# Substitutions in a nanobody against a DUF488 protein

The target is a DUF488 domain-containing protein from Actinomycetes.

Target sequence: MTQKHQVQVRRAYDDPAQNDGTRILVDRIWPRGVSKDKAELDDWLKELAPSSDLRKWYSHDPDKFEEFSRRYRDELKDDDHAEAFKQLKEYAKKGKLTLITASKRDDISDATVLKHVLDGKNSN

Starting nanobody, numbered sequentially: QVQLQESGGGLVQPGGSLRLSCAASGFLSGYFISSWVRQAPGEGREWVSSITRRGGFTYYDDSVKGRFTIARDNVKNTLYLLMDSLKSDDTAVYYCTTSEGSGRRSTGGDVWGQGTQVTVSS

Backbone model:
């Protein structure tokens, strides 16, 4: 049975909105120039970020996004990511979830893959 | 740099109650998870409870669920643990801790207090 979640992606550089619900940063590194106080984050799940090898291979190349999505979905199941992904699913079950990323192309970011997984999509 | 100081420990009878406090000096703005962790003599650290910075999510070890309540007051920079129905197994030094992130249910914190002793005996 597919559970409906309200999940959105927003950039770390956008002002927080009152209706963002739970705000979770999913980047490995803290976004440059973003005040931790003003970010209004509930958690920082840096362990969710793609492995260094996958990130370097991908380099945000739009032609690679489909393959990136497949590999990243596999990484979410490994020992390094599984506990953080479980925590993210718990956040999504309790209310609206906003995934925060510094990525300029958030539509081809790991945050968008996470949104698609939480939405119940089997591919990007 | 943030510093943490626990208080409120003591000697109580089984079934008794205590309220632990953890005062923070400095801003907690970069620390998104705050936790209580306990350690009995000769044993490893045991995670007890966690709360998110904005207070929207609380987590408890099964051994304390329903008996302990974690809370935070961001105006006073203070973390609390209300402990009810205390058992001898709850005897331990209780530490507050906080971290920049990285989940809940963890004994790994970036900043630690010095601890406060809780002793439950008849």
């Amino acid at each position: 049975m597919t559970q409906k979640h309200q999940v959105q992606v927003r950039r770390a550089y956008d002002d927080p909105a009152q209706n963002d619900g739970t705000r979770i940063l999913v980047d490995r590194i803290w976004p440059r120039g973003v005040s931790k106080d003003k970010a209004e984050l509930d958690d920082w799940l840096k362990e969710l970020a793609p492995s260094s090898d996958l990130r370097k291979w991908y380099s945000h190349d739009p032609d690679k996004f489909e393959e990136f999505s497949r590999r990243y979905r596999d990484e979410l199941k490994d020992d390094d990511h599984a506990e953080a992904f479980k925590q993210l699913k718990e956040y999504a079950k309790k209310g609206k979830l906003t995934l925060i990323t510094a990525s300029k192309r958030d539509d081809i970011s790991d945050a968008t893959v996470l949104k698609h997984v939480l939405d119940g999509k089997n591919s990007n | 740099q943030v510093q943490l100081q626990e208080s409120g420990g003591g000697l109580v009878q089984p079934g008794g109650s205590l309220r632990l406090s953890c005062a923070a000096s400095g801003f907690l703005s970069g620390y998104f998870i705050s936790s209580w962790v306990r350690q009995a003599p000769g044993e490893g650290r045991e995670w007890v409870s966690s709360i998110t910075r904005r207070g929207g999510f609380t987590y408890y070890d099964d051994s304390v669920k329903g008996r302990f309540t974690i809370a935070r007051d961001n105006v006073k920079n203070t973390l609390y643990l209300l402990m009810d129905s205390l058992k001898s197994d709850d005897t331990a030094v209780y530490y507050c801790t906080t971290s920049e992130g990285s989940g809940r249910r963890s004994t790994g914190g970036d900043v630690w207090g010095q601890g406060t002793q809780v002793t439950v005996s008849s």

All structures and binding effects here are computed estimates, untested by experiment.

## Candidate 1

In the binder's CDR3 loop, E100 forms a salt bridge with target K36 and touches W44, while R104 rests against target Q87. Is E100->M + R104->T positive, negative or null for affinity?

Positive, the prediction says, and this becomes the baseline. M100 lies against target K36 and W44, and T104 hydrogen-bonds to Q87. Binder S29, R54 and G55 also gain hydrogen bonds, which may help offset the lost salt bridge.

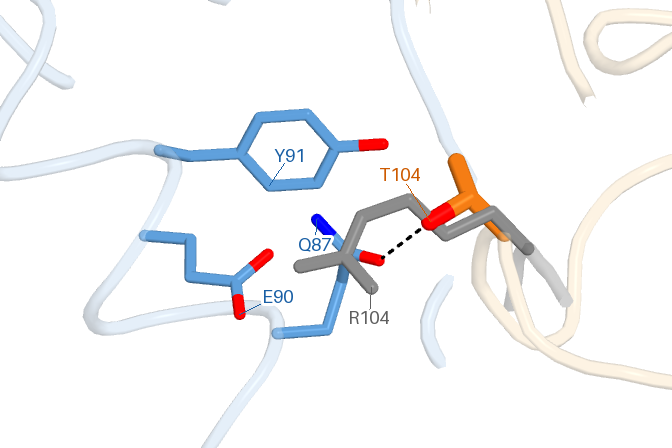
R104->T beside target Q87, E90 and Y91, with the old side chain gray, the new one orange and target residues blue. Here and below, any dashes link polar atoms that lie close in one sampled model; only those that persist from model to model count as bonds in the text.

## Candidate 2

Binder F32 in CDR1 contacts target W30, L41, D42 and W44, and F57 in CDR2 meets Y91 and K94. Does F32->L + F57->L improve complementarity?

Yes, predicted binding improves, and both substitutions carry forward. L32 covers target L41, D42 and D43, while L57 keeps Y91. The smaller side chains may let neighbors settle closer: binder R54 gains a salt bridge to E40, T58 a backbone hydrogen bond to K94, and Y59 contact with Y91.

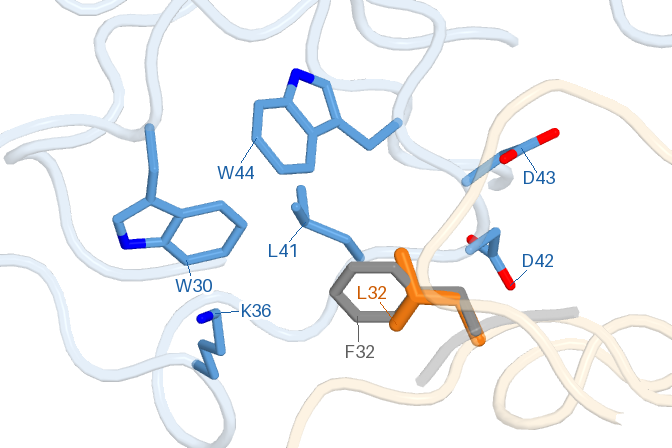
F32->L among target W30, L41, D42, D43 and W44.

## Candidate 3

Binder G55 in CDR2 hydrogen-bonds to target D42 through its backbone, and M100 now only grazes W44. How should G55->L + M100->E rank against the baseline?

Above it in predicted binding, so it takes over. L55 fits against target T22 and D42, and the restored E100 pairs with K36 again. Either the added surface or the recovered charge pair could be responsible.

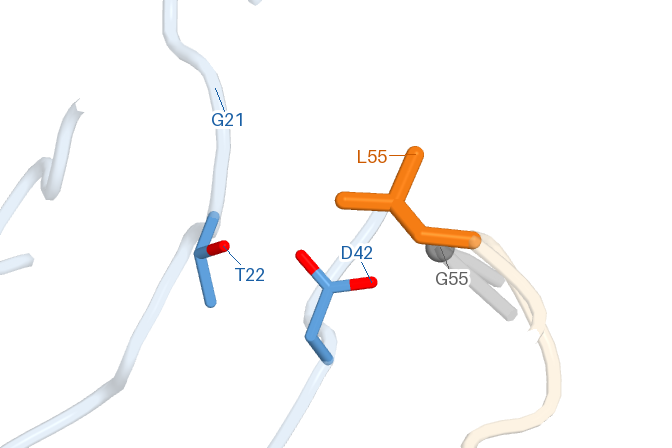
G55->L near target G21, T22 and D42.

## Candidate 4

In CDR3, G101 brushes target D43 and W44, while S102 hydrogen-bonds to D43, W44 and E47. Is G101->W + S102->Y bad news for binding?

Yes, modeled binding suffers greatly, and the baseline stands. W101 reaches target W44, but Y102 loses the serine's hydrogen bonds, and binder G103 and T104 lose backbone bonds too. Bulky rings probably displace this closely fitted loop.

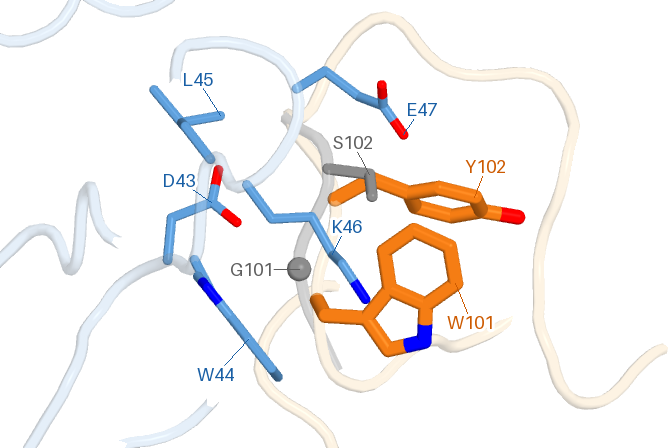
G101->W + S102->Y along target D43 through E47.

## Candidate 5

Binder S29 in CDR1 hydrogen-bonds to target D37. R54 in CDR2 forms a salt bridge with target D42 and bonds to the G21 and E40 backbones. Does S29->M + R54->Y send binding up, down or leave it flat?

Far down, as predicted. The binder cannot be placed reliably, so no new contacts explain the result, though losing arginine's polar network is a plausible cause.

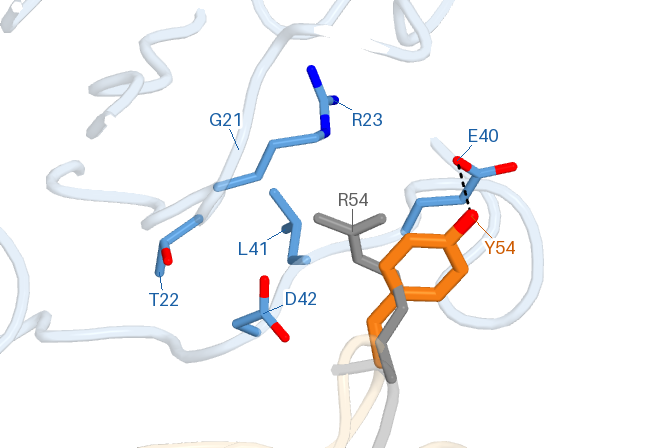
R54->Y with target G21, E40 and D42.

## Candidate 6

Binder R54 holds target G21, E40 and D42, and Y59 in CDR2 leans on Y91 and K94. Is binding lower or higher after R54->V + Y59->E?

Lower, by computation. V54 touches target E40 and bonds to D42 through its backbone, but cannot replace the salt bridge. E59 pairs with target K94 yet sits near E90, whose negative charge may cancel that benefit.

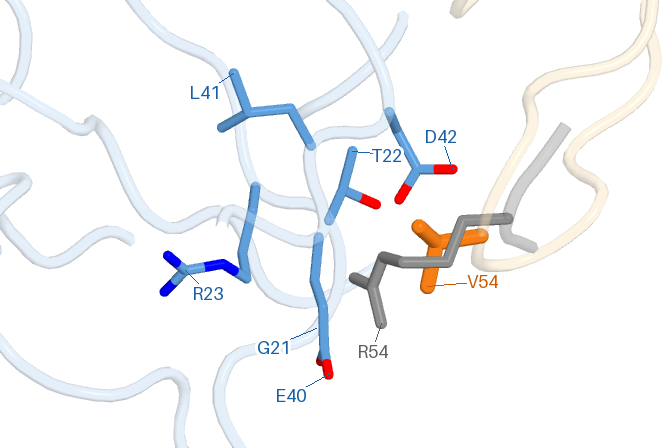
R54->V beside target G21, E40 and D42.

## Candidate 7

Binder Y59 contacts target Y91 and K94, while G101 skims D43 and W44. Would you rate Y59->E + G101->F positive, negative or null for affinity?

Strongly negative, the prediction suggests. E59 again meets both target K94 and E90. F101 lies against target W44 and K46, but hydrogen bonds from binder S102 to E47 and G103 to D43 disappear. Bulk at 101 seems to disturb its neighbors.

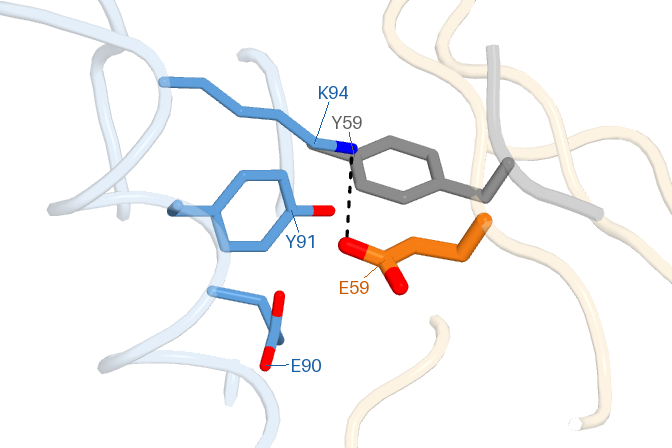
Y59->E near target E90, Y91 and K94.

## Candidate 8

Binder L32 covers target L41, D42 and D43, and L57 touches Y91. Does L32->N + L57->D make a better fit?

No, expected binding worsens sharply. N32 retains only target D42, D57 scarcely reaches K94, and binder L55 loses T22. These polar replacements probably supply too little nonpolar surface for target L41 and Y91.

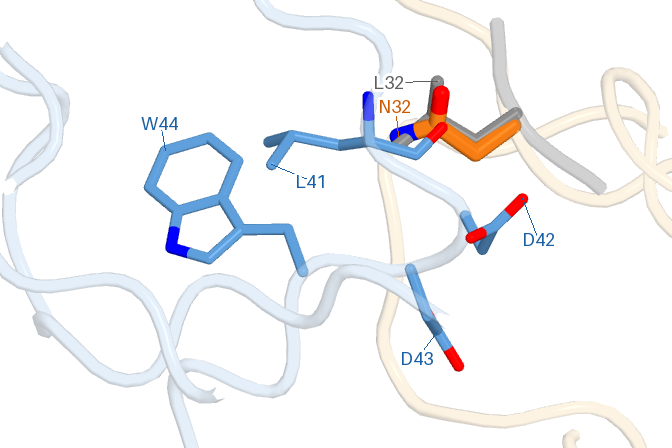
L32->N alongside target L41 through W44.

## Candidate 9

Binder L32 spans target L41 through D43, and Y59 rests on Y91 and K94. Where does L32->T + Y59->N rank?

Far below the baseline in predicted binding. T32 touches only target L41, and N59 trades the ring's contacts for a hydrogen bond to E90. Shorter side chains likely loosen the fit, and binder R105 now sits near the like-charged target K86.

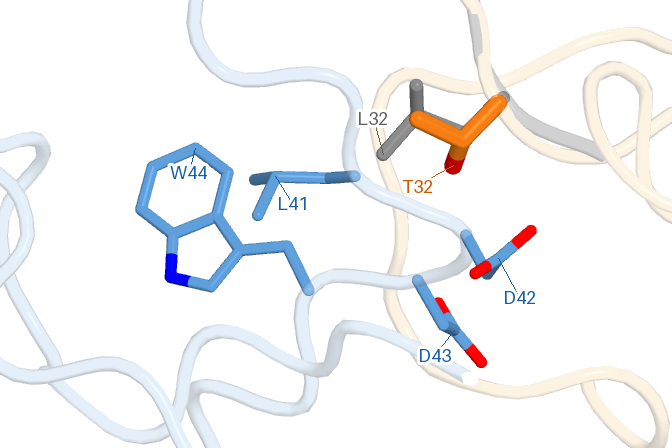
L32->T with target L41 through W44.

## Candidate 10

Binder L55 sits against target T22 and D42, whereas S106 in CDR3 has no lasting contact. Does L55->P + S106->H spell trouble?

Yes, computed binding falls steeply. P55 hardly reaches the leucine's partners, and H106 finds none. Binder R54 loses its bond to target G21, suggesting that rigid proline distorts CDR2, although R53 gains a salt bridge to D37.

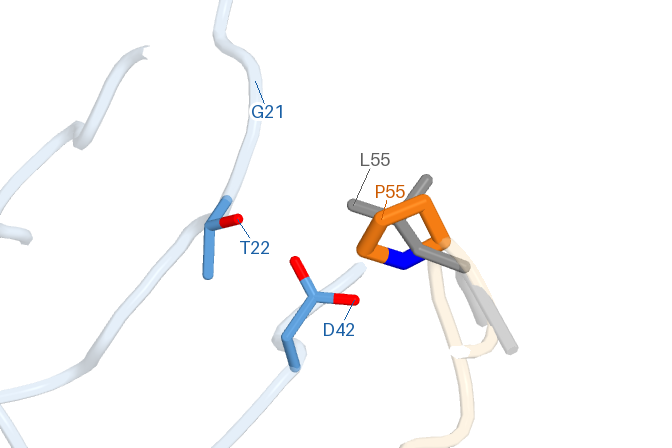
L55->P near target G21, T22 and D42.

## Candidate 11

Binder R54 engages target G21, E40 and D42, while G101 lightly touches D43 and W44. Up, down or flat: how does R54->E + G101->Y affect binding?

Sharply down in the prediction, with no dependable bound arrangement to inspect. Glutamate would plausibly repel target E40 and D42, and tyrosine may crowd CDR3.

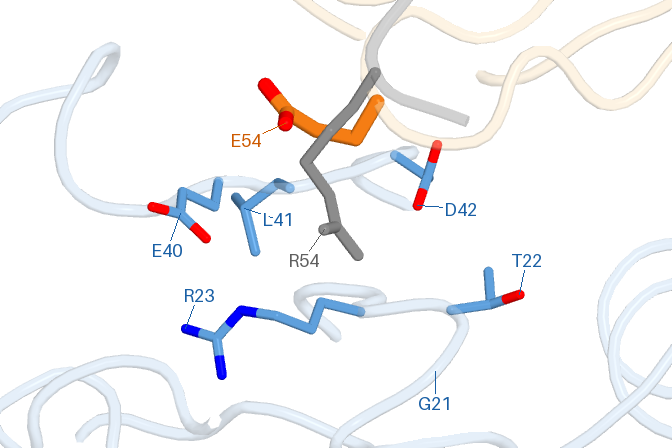
R54->E with target G21, R23, E40 and D42.

## Candidate 12

Binder S29 hydrogen-bonds to target D37, and R53 in CDR2 has no stable partner. Is binding lower or higher after S29->D + R53->K?

Neither; it is predicted to be essentially the same, and the baseline stays. D29 puts a negative charge beside target D37, while K53 remains unengaged. The serine's bond therefore appears to matter little.

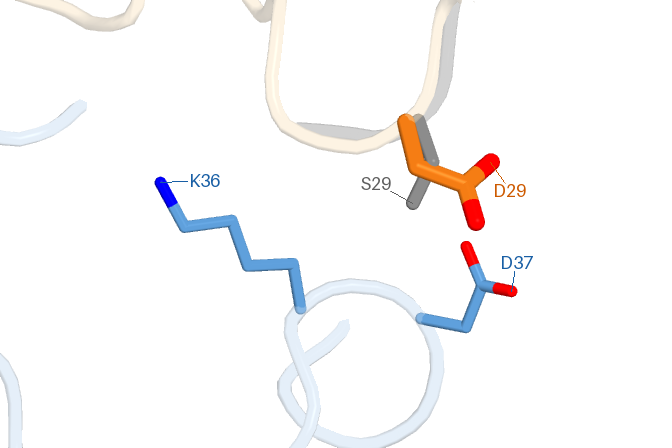
S29->D beside target K36 and D37.

## Candidate 13

Binder L57 touches target Y91, while L28 in CDR1 and G108 in CDR3 lack persistent contacts. Is L28->I + L57->F + G108->D positive, negative or null for affinity?

Positive, as modeled, making this the baseline. F57 spans target T22, Y91 and K94, although binder T58 loses its bond to K94 and Y59 leaves Y91. The broader ring may explain the gain, but I28 and D108, still without partners, could act indirectly.

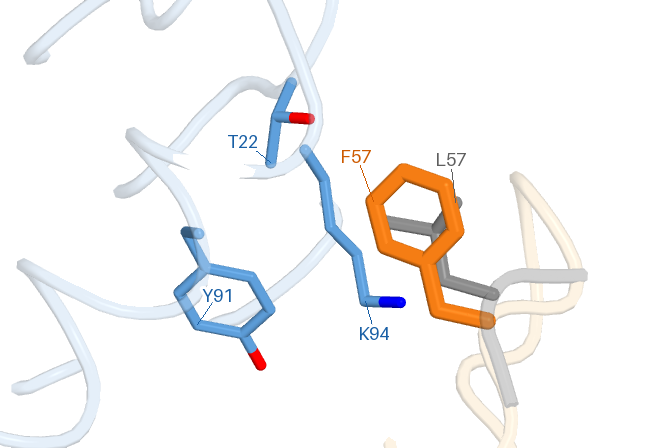
L57->F among target T22, Y91 and K94.

## Candidate 14

Binder S29 bonds to target D37, and R54 to G21, E40 and D42. Does S29->P + R54->I improve complementarity?

No, predicted binding is much worse. P29 touches target D37 and I54 touches E40, but neither side chain can hydrogen-bond. Binder F57 also loses Y91. The missing arginine network is probably the larger cost.

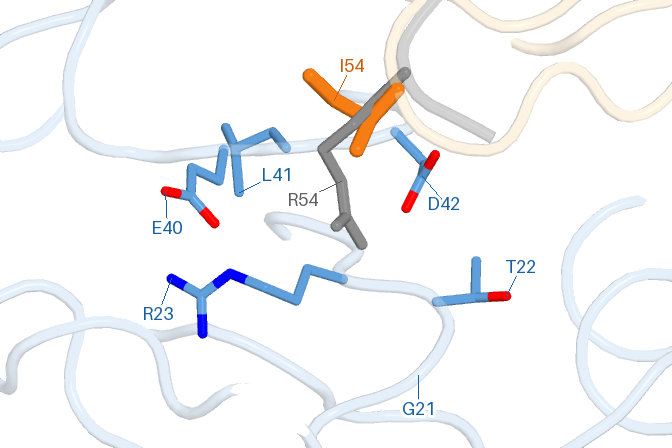
R54->I near target G21, E40 and D42.

## Candidate 15

Binder L32 lies along target L41 through D43, and T104 hydrogen-bonds to Q87. How should L32->F + T104->R, restoring both starting residues, be ranked?

Far below the baseline in computed binding. F32 contacts target W30 and L41 but leaves D42 and D43. R104 gains salt bridges to target D43 and E90, so contacts alone explain the drop poorly. The larger residues may shift the loops, as binder R105 approaches positively charged target K86.

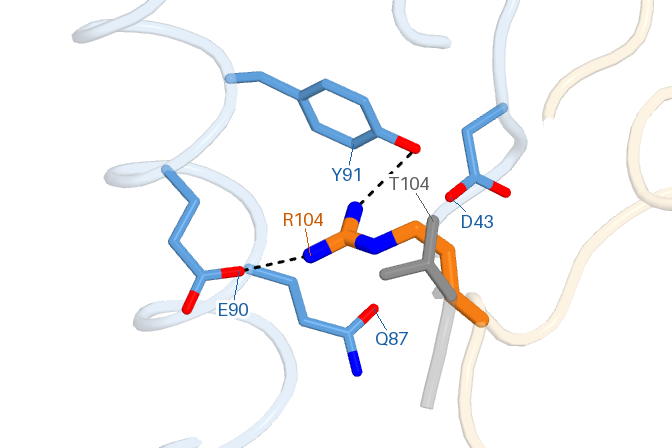
T104->R among target D43, Q87, E90 and Y91.

## Candidate 16

Binder R54 bonds to target G21, E40 and D42, and S102 to D43, W44 and E47. Is R54->K + S102->M bad news?

Yes, binding is expected to suffer badly. K54 keeps the salt bridge to target D42 but loses G21 and sits near positive R23. M102 retains only the backbone bond to target D43. Either loss could contribute.

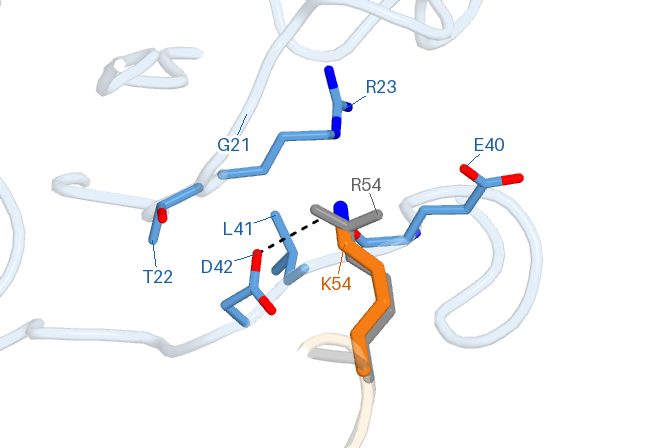
R54->K beside target G21, R23, E40 and D42.

## Which design comes out best?

Candidate 13 does, with predicted binding far better than the start's. It carries L28->I + F32->L + G55->L + R104->T + G108->D, while positions 57 and 100 have returned to their original residues.

Final sequence: QVQLQESGGGLVQPGGSLRLSCAASGFISGYLISSWVRQAPGEGREWVSSITRRLGFTYYDDSVKGRFTIARDNVKNTLYLLMDSLKSDDTAVYYCTTSEGSGTRSTDGDVWGQGTQVTVSS

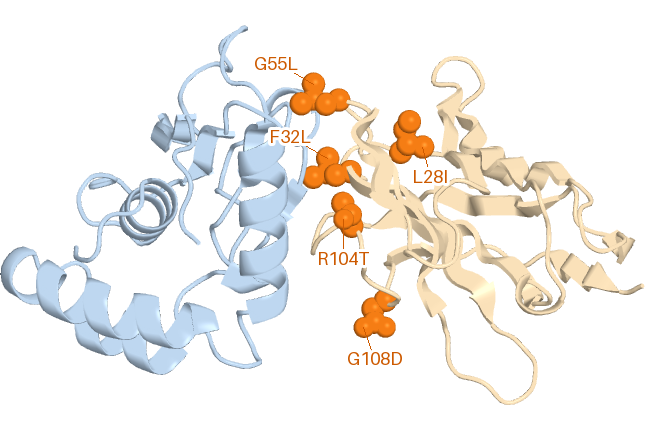
The final complex, with the target pale blue, the binder pale orange and side chains that differ from the start as orange spheres.

## What does this target want from a binder?

Substitutions come in groups here, so preferences at single positions are inferences. The predictions favor arginine at binder position 54, pairing with target D42 and bonding to nearby backbone. In CDR3 they favor compact G101, S102 and T104, which let the loop hydrogen-bond to target D43, W44, E47 and Q87. Binder E100 adds a salt bridge to K36.

Around these polar contacts, they favor leucine at binder positions 32 and 55, a hydrophobic residue such as phenylalanine at 57 against target Y91, and tyrosine at 59 beside target K94.

They disfavor replacing binder R54, putting bulk at 101 or 102, proline at 55, and small polar or acidic residues at 32, 57 or 59.